Mutations in a nanobody designed against a Clostridiales N-acetyltransferase

A lysine on a strand of the target, an N-acetyltransferase from a Clostridiales bacterium, lay amid a site rich in acidic residues. The starting nanobody approached this site with all three CDR loops and part of its framework. Every structure and binding outcome here was a prediction from a modelled interface, not a measurement.

Target sequence: MPGRVSSLRGLYIGYTIDTSNKKKEGNRLEILFDKNRFYAGDNKARPLAQITFTKPNDGLIVVDHTFTDPSLRGQGIARKLVEKVADHARQEGLKVGATCSYALKVLQEEQFNDIFQA

Starting nanobody: QVKLEESGGGSVQAGGSLRLSCAASGHISSDARMGWFRQVPGKEREGVARISSSGGSTWYADSVRDRFTISQDNAKNTVYLQMNSLKLEDTAIYYCTLVATIDPRLRKVERVWGQGTQVTVSS

This is the structural model for those sequences.
């Protein structure tokens, strides 16, 4: 249950990936916020997973790209990244659009109807 | 151009209830989403609840789920926040918000904030 990550340099918005009942030693991935993206992985320049967005105006962000390293396939990481963007929009009072086909498909689900901009 | 008028704040004992109202006026597009935020002074603001324009889809922060209910009237220009089983930690300034397209040709979406209404919960 070690979701315990100290909040460094302000607000922590994290998500810990646990890949099995048996914890893999030293392989927990946190989803972190960085300006215009959420990403996972130790290397910010080459993340293992990432969702990026632009903010074309005061009330809207638009997801333009999602990426998940092949090593993370089957773990629902891409969906979790979209969920992080939705939560960000909820906390900031924004709507979310998408030009990325994956994010567009996910955001059309009813659970995102409070923030989705078609 | 859009104006939000909040009401219903005040002081209440823990365990009590309050109902906040927010009326929106001006041109309001069909894509508008309304909701409630709160802020404790010195802390970051927090989303509390949001409702879709149809009223059929709601979202709540985990901290208020099952205690607060967001609703709207049929005209969809007024939203309410029913706050039950209030706790000391619910003390905050509550803001009504609206986000909507104001210029569809430019795809310009703007946020509008109310002035805030104080809710104080005492033991």
């Amino acid at each position: 249950m070690p979701g315990r990550v100290s909040s460094l340099r302000g607000l922590y918005i994290g998500y810990t990936i646990d890949t099995s009942n048996k914890k893999k030693e030293g392989n927990r991935l946190e989803i972190l916020f960085d300006k215009n993206r959420f990403y996972a992985g130790d290397n910010k320049a080459r993340p293992l997973a990432q969702i990026t967005f632009t903010k074309p105006n005061d009330g809207l962000i638009v997801v333009d790209h999602t990426f998940t390293d092949p090593s993370l396939r089957g773990q629902g990481i891409a969906r979790k990244l979209v969920e992080k963007v939705a939560d960000h929009a909820r906390q900031e009072g924004l709507k979310v659009g998408a030009t990325c086909s994956y994010a567009l498909k996910v955001l059309q689900e009813e659970q995102f109807n409070d923030i989705f901009q078609a | 151009q859009v104006k939000l008028e909040e009401s219903g704040g005040g002081s209440v004992q823990a365990g009590g209830s309050l109902r906040l109202s927010c009326a929106a006026s001006g041109h309001i597009s069909s894509d508008a989403r309304m909701g409630w935020f709160r802020q404790v002074p010195g802390k970051e603001r927090e989303g509390v609840a949001r409702i879709s324009s149809s009223g059929g889809s709601t979202w709540y922060a985990d901290s208020v789920r099952d205690r607060f209910t967001i609703s709207q009237d049929n005209a969809k220009n007024t939203v309410y926040l029913q706050m039950n089983s209030l706790k000391l930690e619910d003390t905050a300034i509550y803001y009504c918000t609206l986000v909507a397209t104001i210029d569809p040709r430019l795809r310009k979406v703007e946020r509008v904030w109310g002035q805030g209404t104080q809710v104080t919960v005492s033991s």

Numbering ran sequentially along each chain, not by an antibody scheme. Each candidate was made by mutating the incumbent, the best binder up to that point.

The first candidate was R50V in CDR2, where the arginine lay against target R90 and hydrogen-bonded to the backbone of target L94 and D114. It was predicted to bind far less tightly than the starting design. No reliable pose emerged, plausibly because valine had neither the reach nor the donors to engage that backbone.

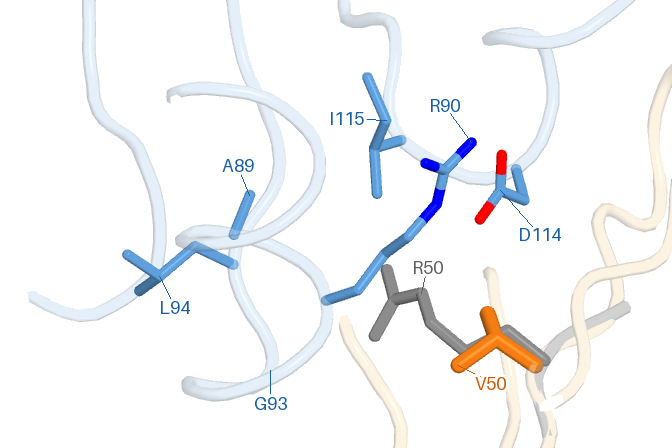
R50V overlaid on the incumbent's pose near target R90, L94 and D114, with the old side chain gray, the new one orange and target residues blue. Here and below, any dashes link polar atoms that lie close in one sampled model; the text goes by what most predictions agree on, which may be fewer bonds.

R111K changed a CDR3 arginine that formed a salt bridge with target D58, hydrogen-bonded to the target backbone at D58 and E92, rested on G93 and L94, and sat near the target's like-charged K55. The mutation was expected to leave the binder better able to bind, and was kept. In a shifted pose, the lysine lay against target D58 and G59 and retained the E92 bond. Binder T101 gained a bond to target Q117, while binder V109 lost its backbone bonds. Less repulsion from the target's K55 may have helped.

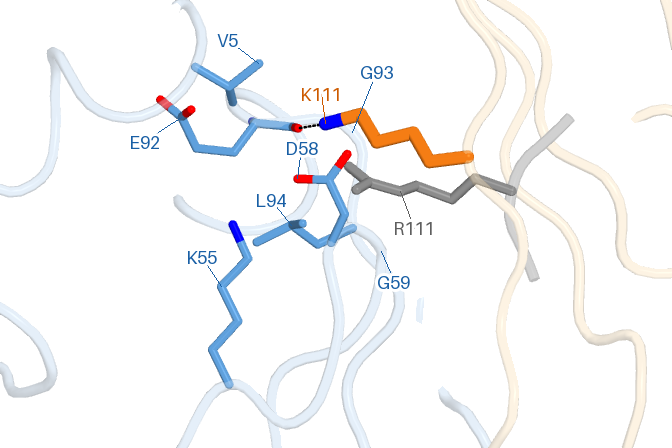
R111K with target K55, D58, G59 and E92.

R107T/K111G replaced that lysine and another CDR3 arginine, whose backbone bonded to target N57. This binder was modelled as binding much less avidly than the incumbent and had no dependable pose. Removing two long cationic side chains near an acidic surface was a possible cause, but their effects could not be separated.

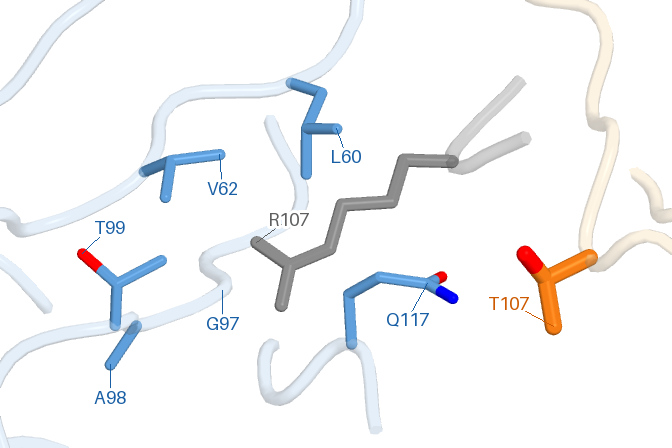
R107T overlaid on the incumbent's pose near target L60, V62 and Q117.

R107I altered the same N57-contacting arginine alone. In the predictions it underperformed the incumbent by a wide margin. The complex could not be modelled with confidence, which suggested that the position supplied more than a backbone bond.

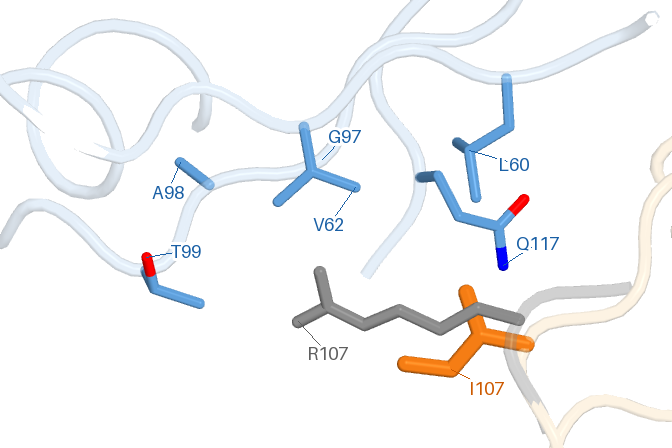
R107I with target L60, V62 and Q117.

S57H/A100Q changed a CDR2 serine that only grazed target D114 and a CDR3 alanine with no lasting contact. Tighter binding was predicted, and the candidate became the incumbent. H57 bonded to target N113 and packed against D114, whereas Q100 merely brushed target K95. Binder S52 also reached D114, and binder R107 gained target V62 and Q117 as T101 lost its Q117 bond. Closer packing around D114 may have contributed, though neither mutation was tested alone.

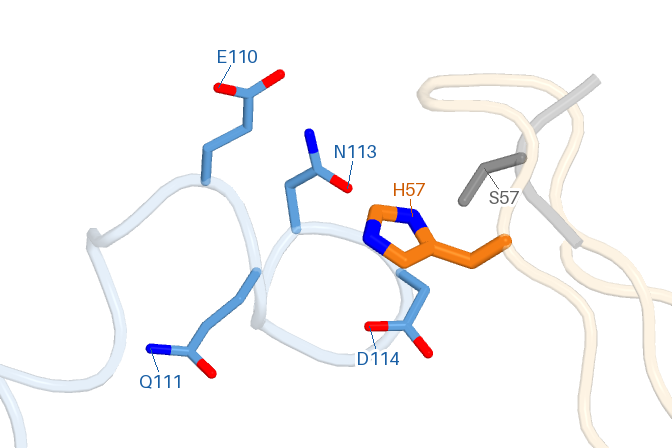
S57H with target N113 and D114.

G55K placed a lysine at a CDR2 glycine that made no persistent target contact. The variant was computed to be far less able to bind, and yielded no trustworthy pose. Contacts offered no explanation, although glycine can permit loop geometry that other residues resist.

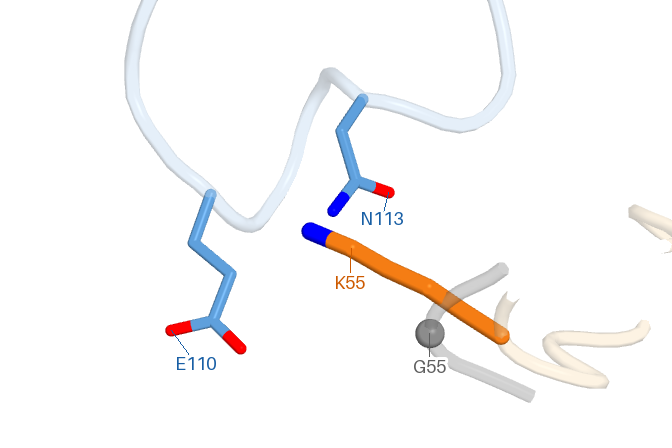
G55K overlaid on the incumbent's pose near target E110 and N113.

H57R/T101H replaced the histidine on target N113 and D114, and a CDR3 threonine at the edge of target Q117. The binder was expected to bind less avidly than the incumbent. R57 bonded to the backbone of target E110 and lay on target Q111 and D114, while H101 met target K95. The likely cost was elsewhere: binder S52 left D114, and binder R107 left target V62 and Q117.

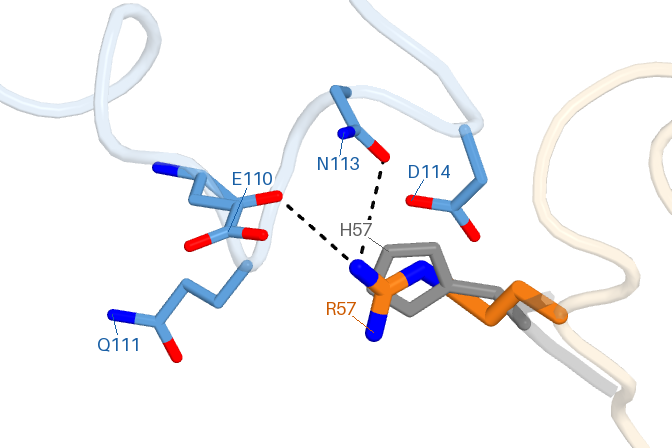
H57R with target E110, Q111, N113 and D114.

R107H changed an arginine that by then lay across target strand residues L60 and V62 and bonded to target Q117 and the A98 backbone. The candidate fell below the incumbent in predicted binding. Histidine kept only the Q117 bond, apparently being too short to span the strands as well.

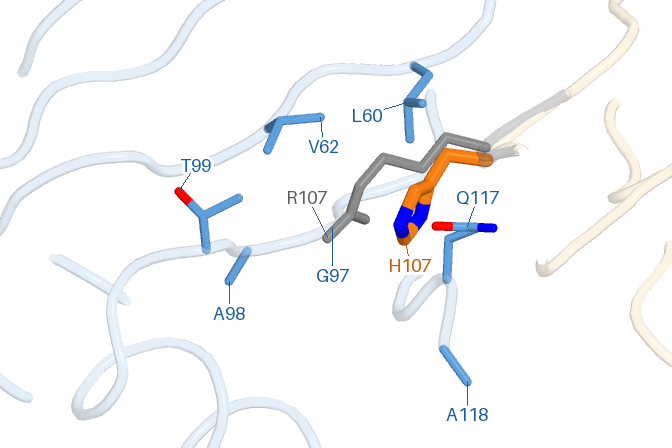
R107H with target L60, V62, A98 and Q117.

R107D reversed the charge of this strand-spanning arginine. The modelled binding was far weaker than the incumbent's, with no credible pose. A short carboxylate was presumably unable to cover the nonpolar residues or donate a bond to the backbone.

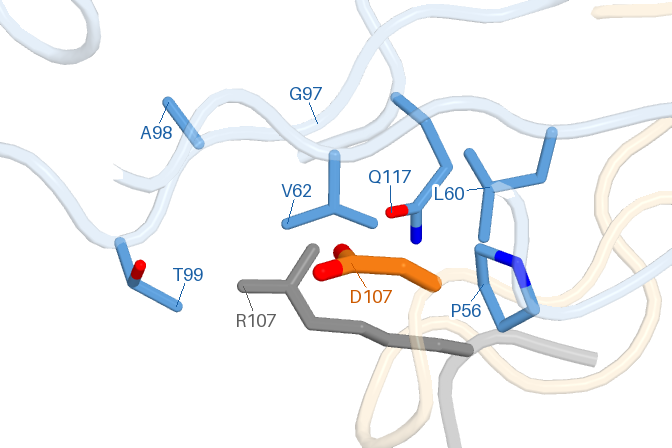
R107D overlaid on the incumbent's pose near target L60, V62 and A98.

R33K altered a CDR1 arginine that packed against target D114 and bonded to the target's N113 and D114 backbone, close to the positive charge of K95. The binder was predicted to be much less able to bind. The lysine lay against K95 and D114 but bonded only to N113. The pose shifted, adding framework contacts while binder R50 lost its bonds to the backbone of target R90 and Q91. Holding a positive charge against K95 may have driven the displacement.

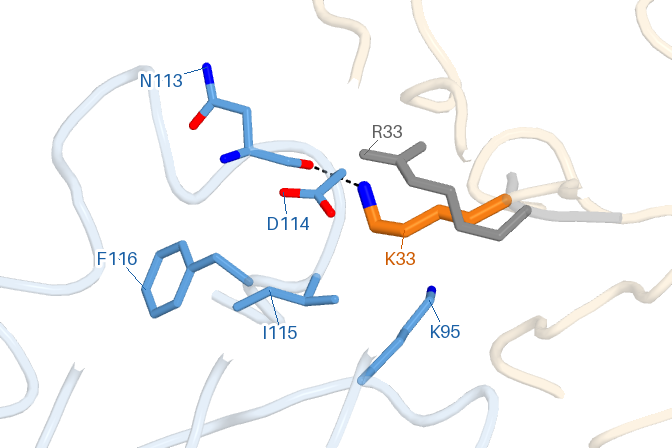
R33K with target K95, N113 and D114.

R107S put a small polar residue in place of the arginine on target L60, V62, A98 and Q117. Less avid binding than the incumbent's was expected. Serine scarcely reached target N57 and L60, and a renewed bond from binder T101 to Q117 seemed not to compensate.

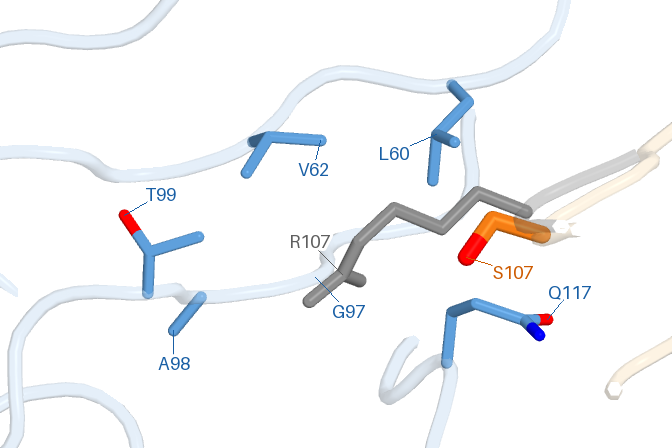
R107S with target L60, V62, A98 and Q117.

R107H/V109I combined the earlier histidine with a change to the CDR3 valine resting on target G59 and L60. The pair was computed to underperform the incumbent severely. I109 kept the valine's partners, and H107 touched target L60 and made a backbone bond to N57. Binder R50 lost its bond to target Q91 and binder S52 left D114, suggesting that the disturbance extended to CDR2.

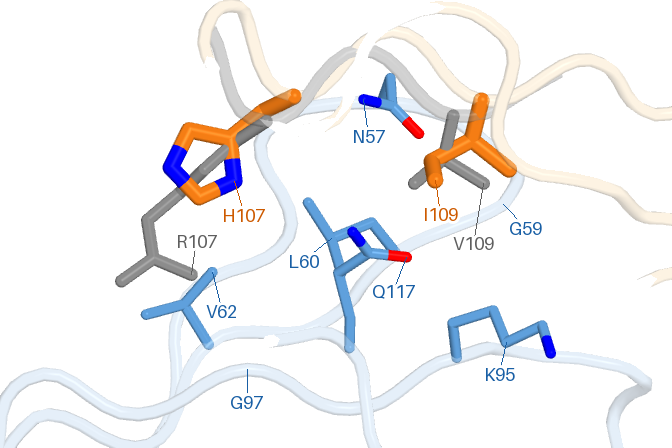
R107H/V109I with target N57, G59, L60 and V62.

V109I alone enlarged the valine on target G59 and L60. It was predicted to bind less tightly than the incumbent. Isoleucine additionally reached target Q117, but binder R107 lost target V62, and binder S52 and H57 lost contacts with target D114 and N113, respectively. The extra bulk may have unsettled the fit.

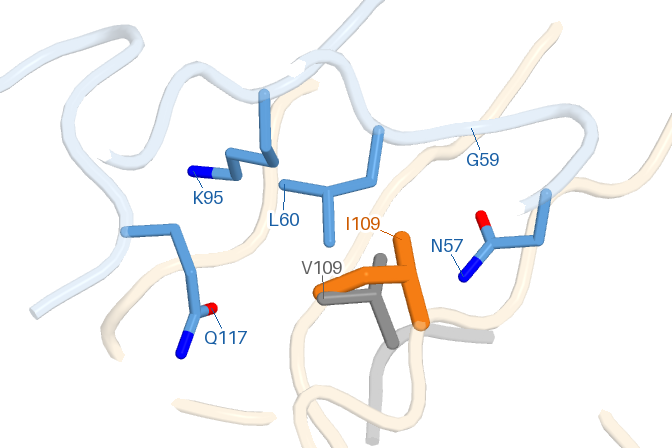
V109I with target G59, L60 and Q117.

W59M replaced the CDR2 tryptophan lying on target helix residues R90 and Q91. The mutation was expected to leave the binder far less able to bind. No convincing pose was found, perhaps because flexible methionine could not replace a broad, rigid ring against these long side chains.

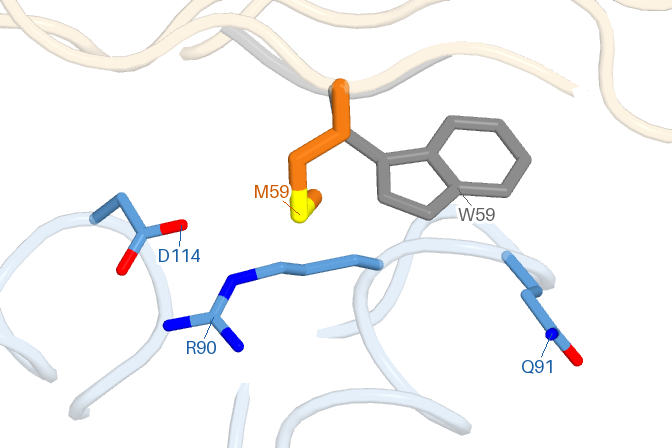
W59M overlaid on the incumbent's pose near target R90 and Q91.

V99L/P104E changed two CDR3 residues, a valine against target G59 and K95 and a proline skimming target Q117 and A118. The binder was modelled as much less avid than the incumbent. L99 added target L94, while E104 made no stable contact. Binder R107 lost target V62 and A98 and bonded to the A118 backbone, and binder H57 lost target N113. Either added bulk or loss of the rigid proline could have reshaped the loop.

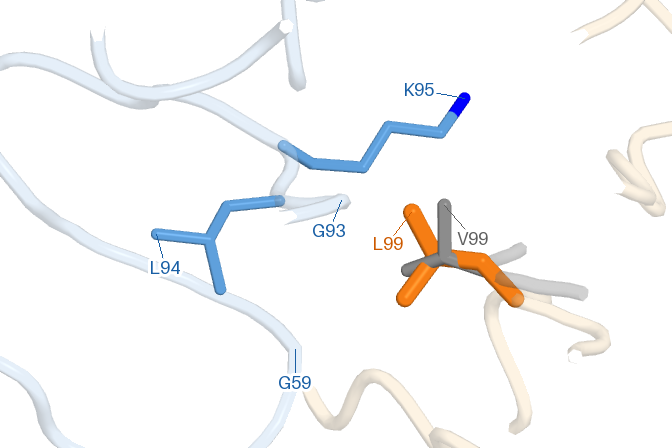
V99L with target G59, L94 and K95.

R33L removed the arginine that bonded to the target's N113 and D114 backbone beside K95. It outperformed the incumbent in predicted binding and was carried forward. Leucine made only glancing contact with target L94, D114 and I115. Binder W59 gained a bond to target D87, and binder H57 lost its bond to N113. Given the R33K result, relief of repulsion from K95 probably mattered more than the arginine's bonds.

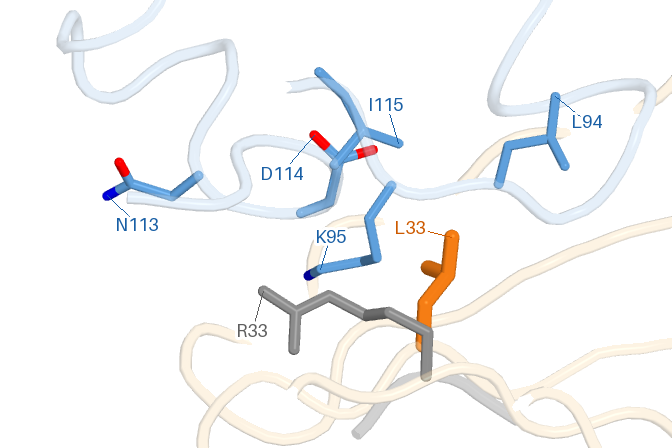
R33L with target L94, K95, D114 and I115.

D31F/V99A replaced a CDR1 aspartate salt-bridged to target K95 and the valine then packed against target G59, L94 and K95. Far weaker binding than the incumbent's was predicted. F31 retained just a backbone bond to K95, A99 hardly met the target, and binder R107 and K111 also lost contacts. Loss of charge pairing and of packing around K95 could each have been responsible.

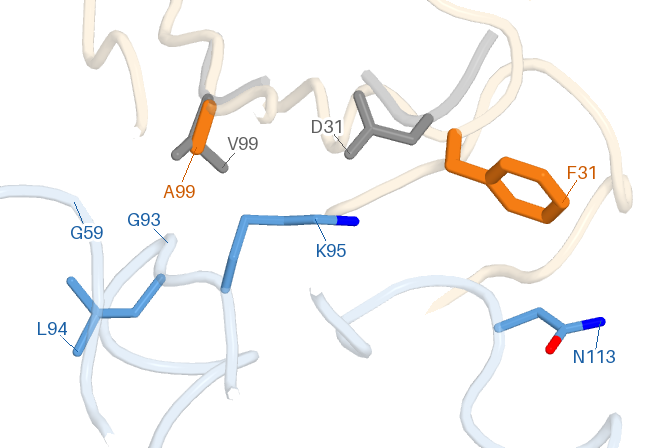
D31F/V99A with target G59, L94 and K95.

The best design overall carried R33L/S57H/A100Q/R111K. It had a confidently modelled interface and was predicted to bind far better than the starting nanobody.

Final nanobody: QVKLEESGGGSVQAGGSLRLSCAASGHISSDALMGWFRQVPGKEREGVARISSSGGHTWYADSVRDRFTISQDNAKNTVYLQMNSLKLEDTAIYYCTLVQTIDPRLRKVEKVWGQGTQVTVSS

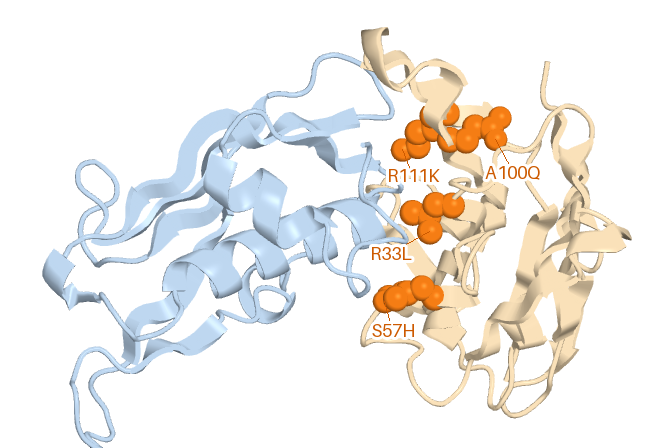
The whole final complex, with the target pale blue, the binder pale orange and side chains that differ from the start as orange spheres.

The predictions favored a binder that surrounded target K95 with an acidic D31, a compact nonpolar V99 and an uncharged leucine at position 33, although D31 and V99 were only mutated alongside other residues. On the target helix bearing D87, R90 and Q91, they favored the broad ring of binder W59 and the long, backbone-bonding R50. Binder S52 and H57 covered target D114. In CDR3, they favored arginine at 107 to span target L60 and V62 and bond to A98 and Q117, valine at 109 on target G59 and L60, and lysine at 111 beside target D58 and the E92 backbone. They disfavored positive charge at binder position 33, shorter side chains at 50 and 107, methionine at 59, added bulk at 109 and lysine in place of binder G55.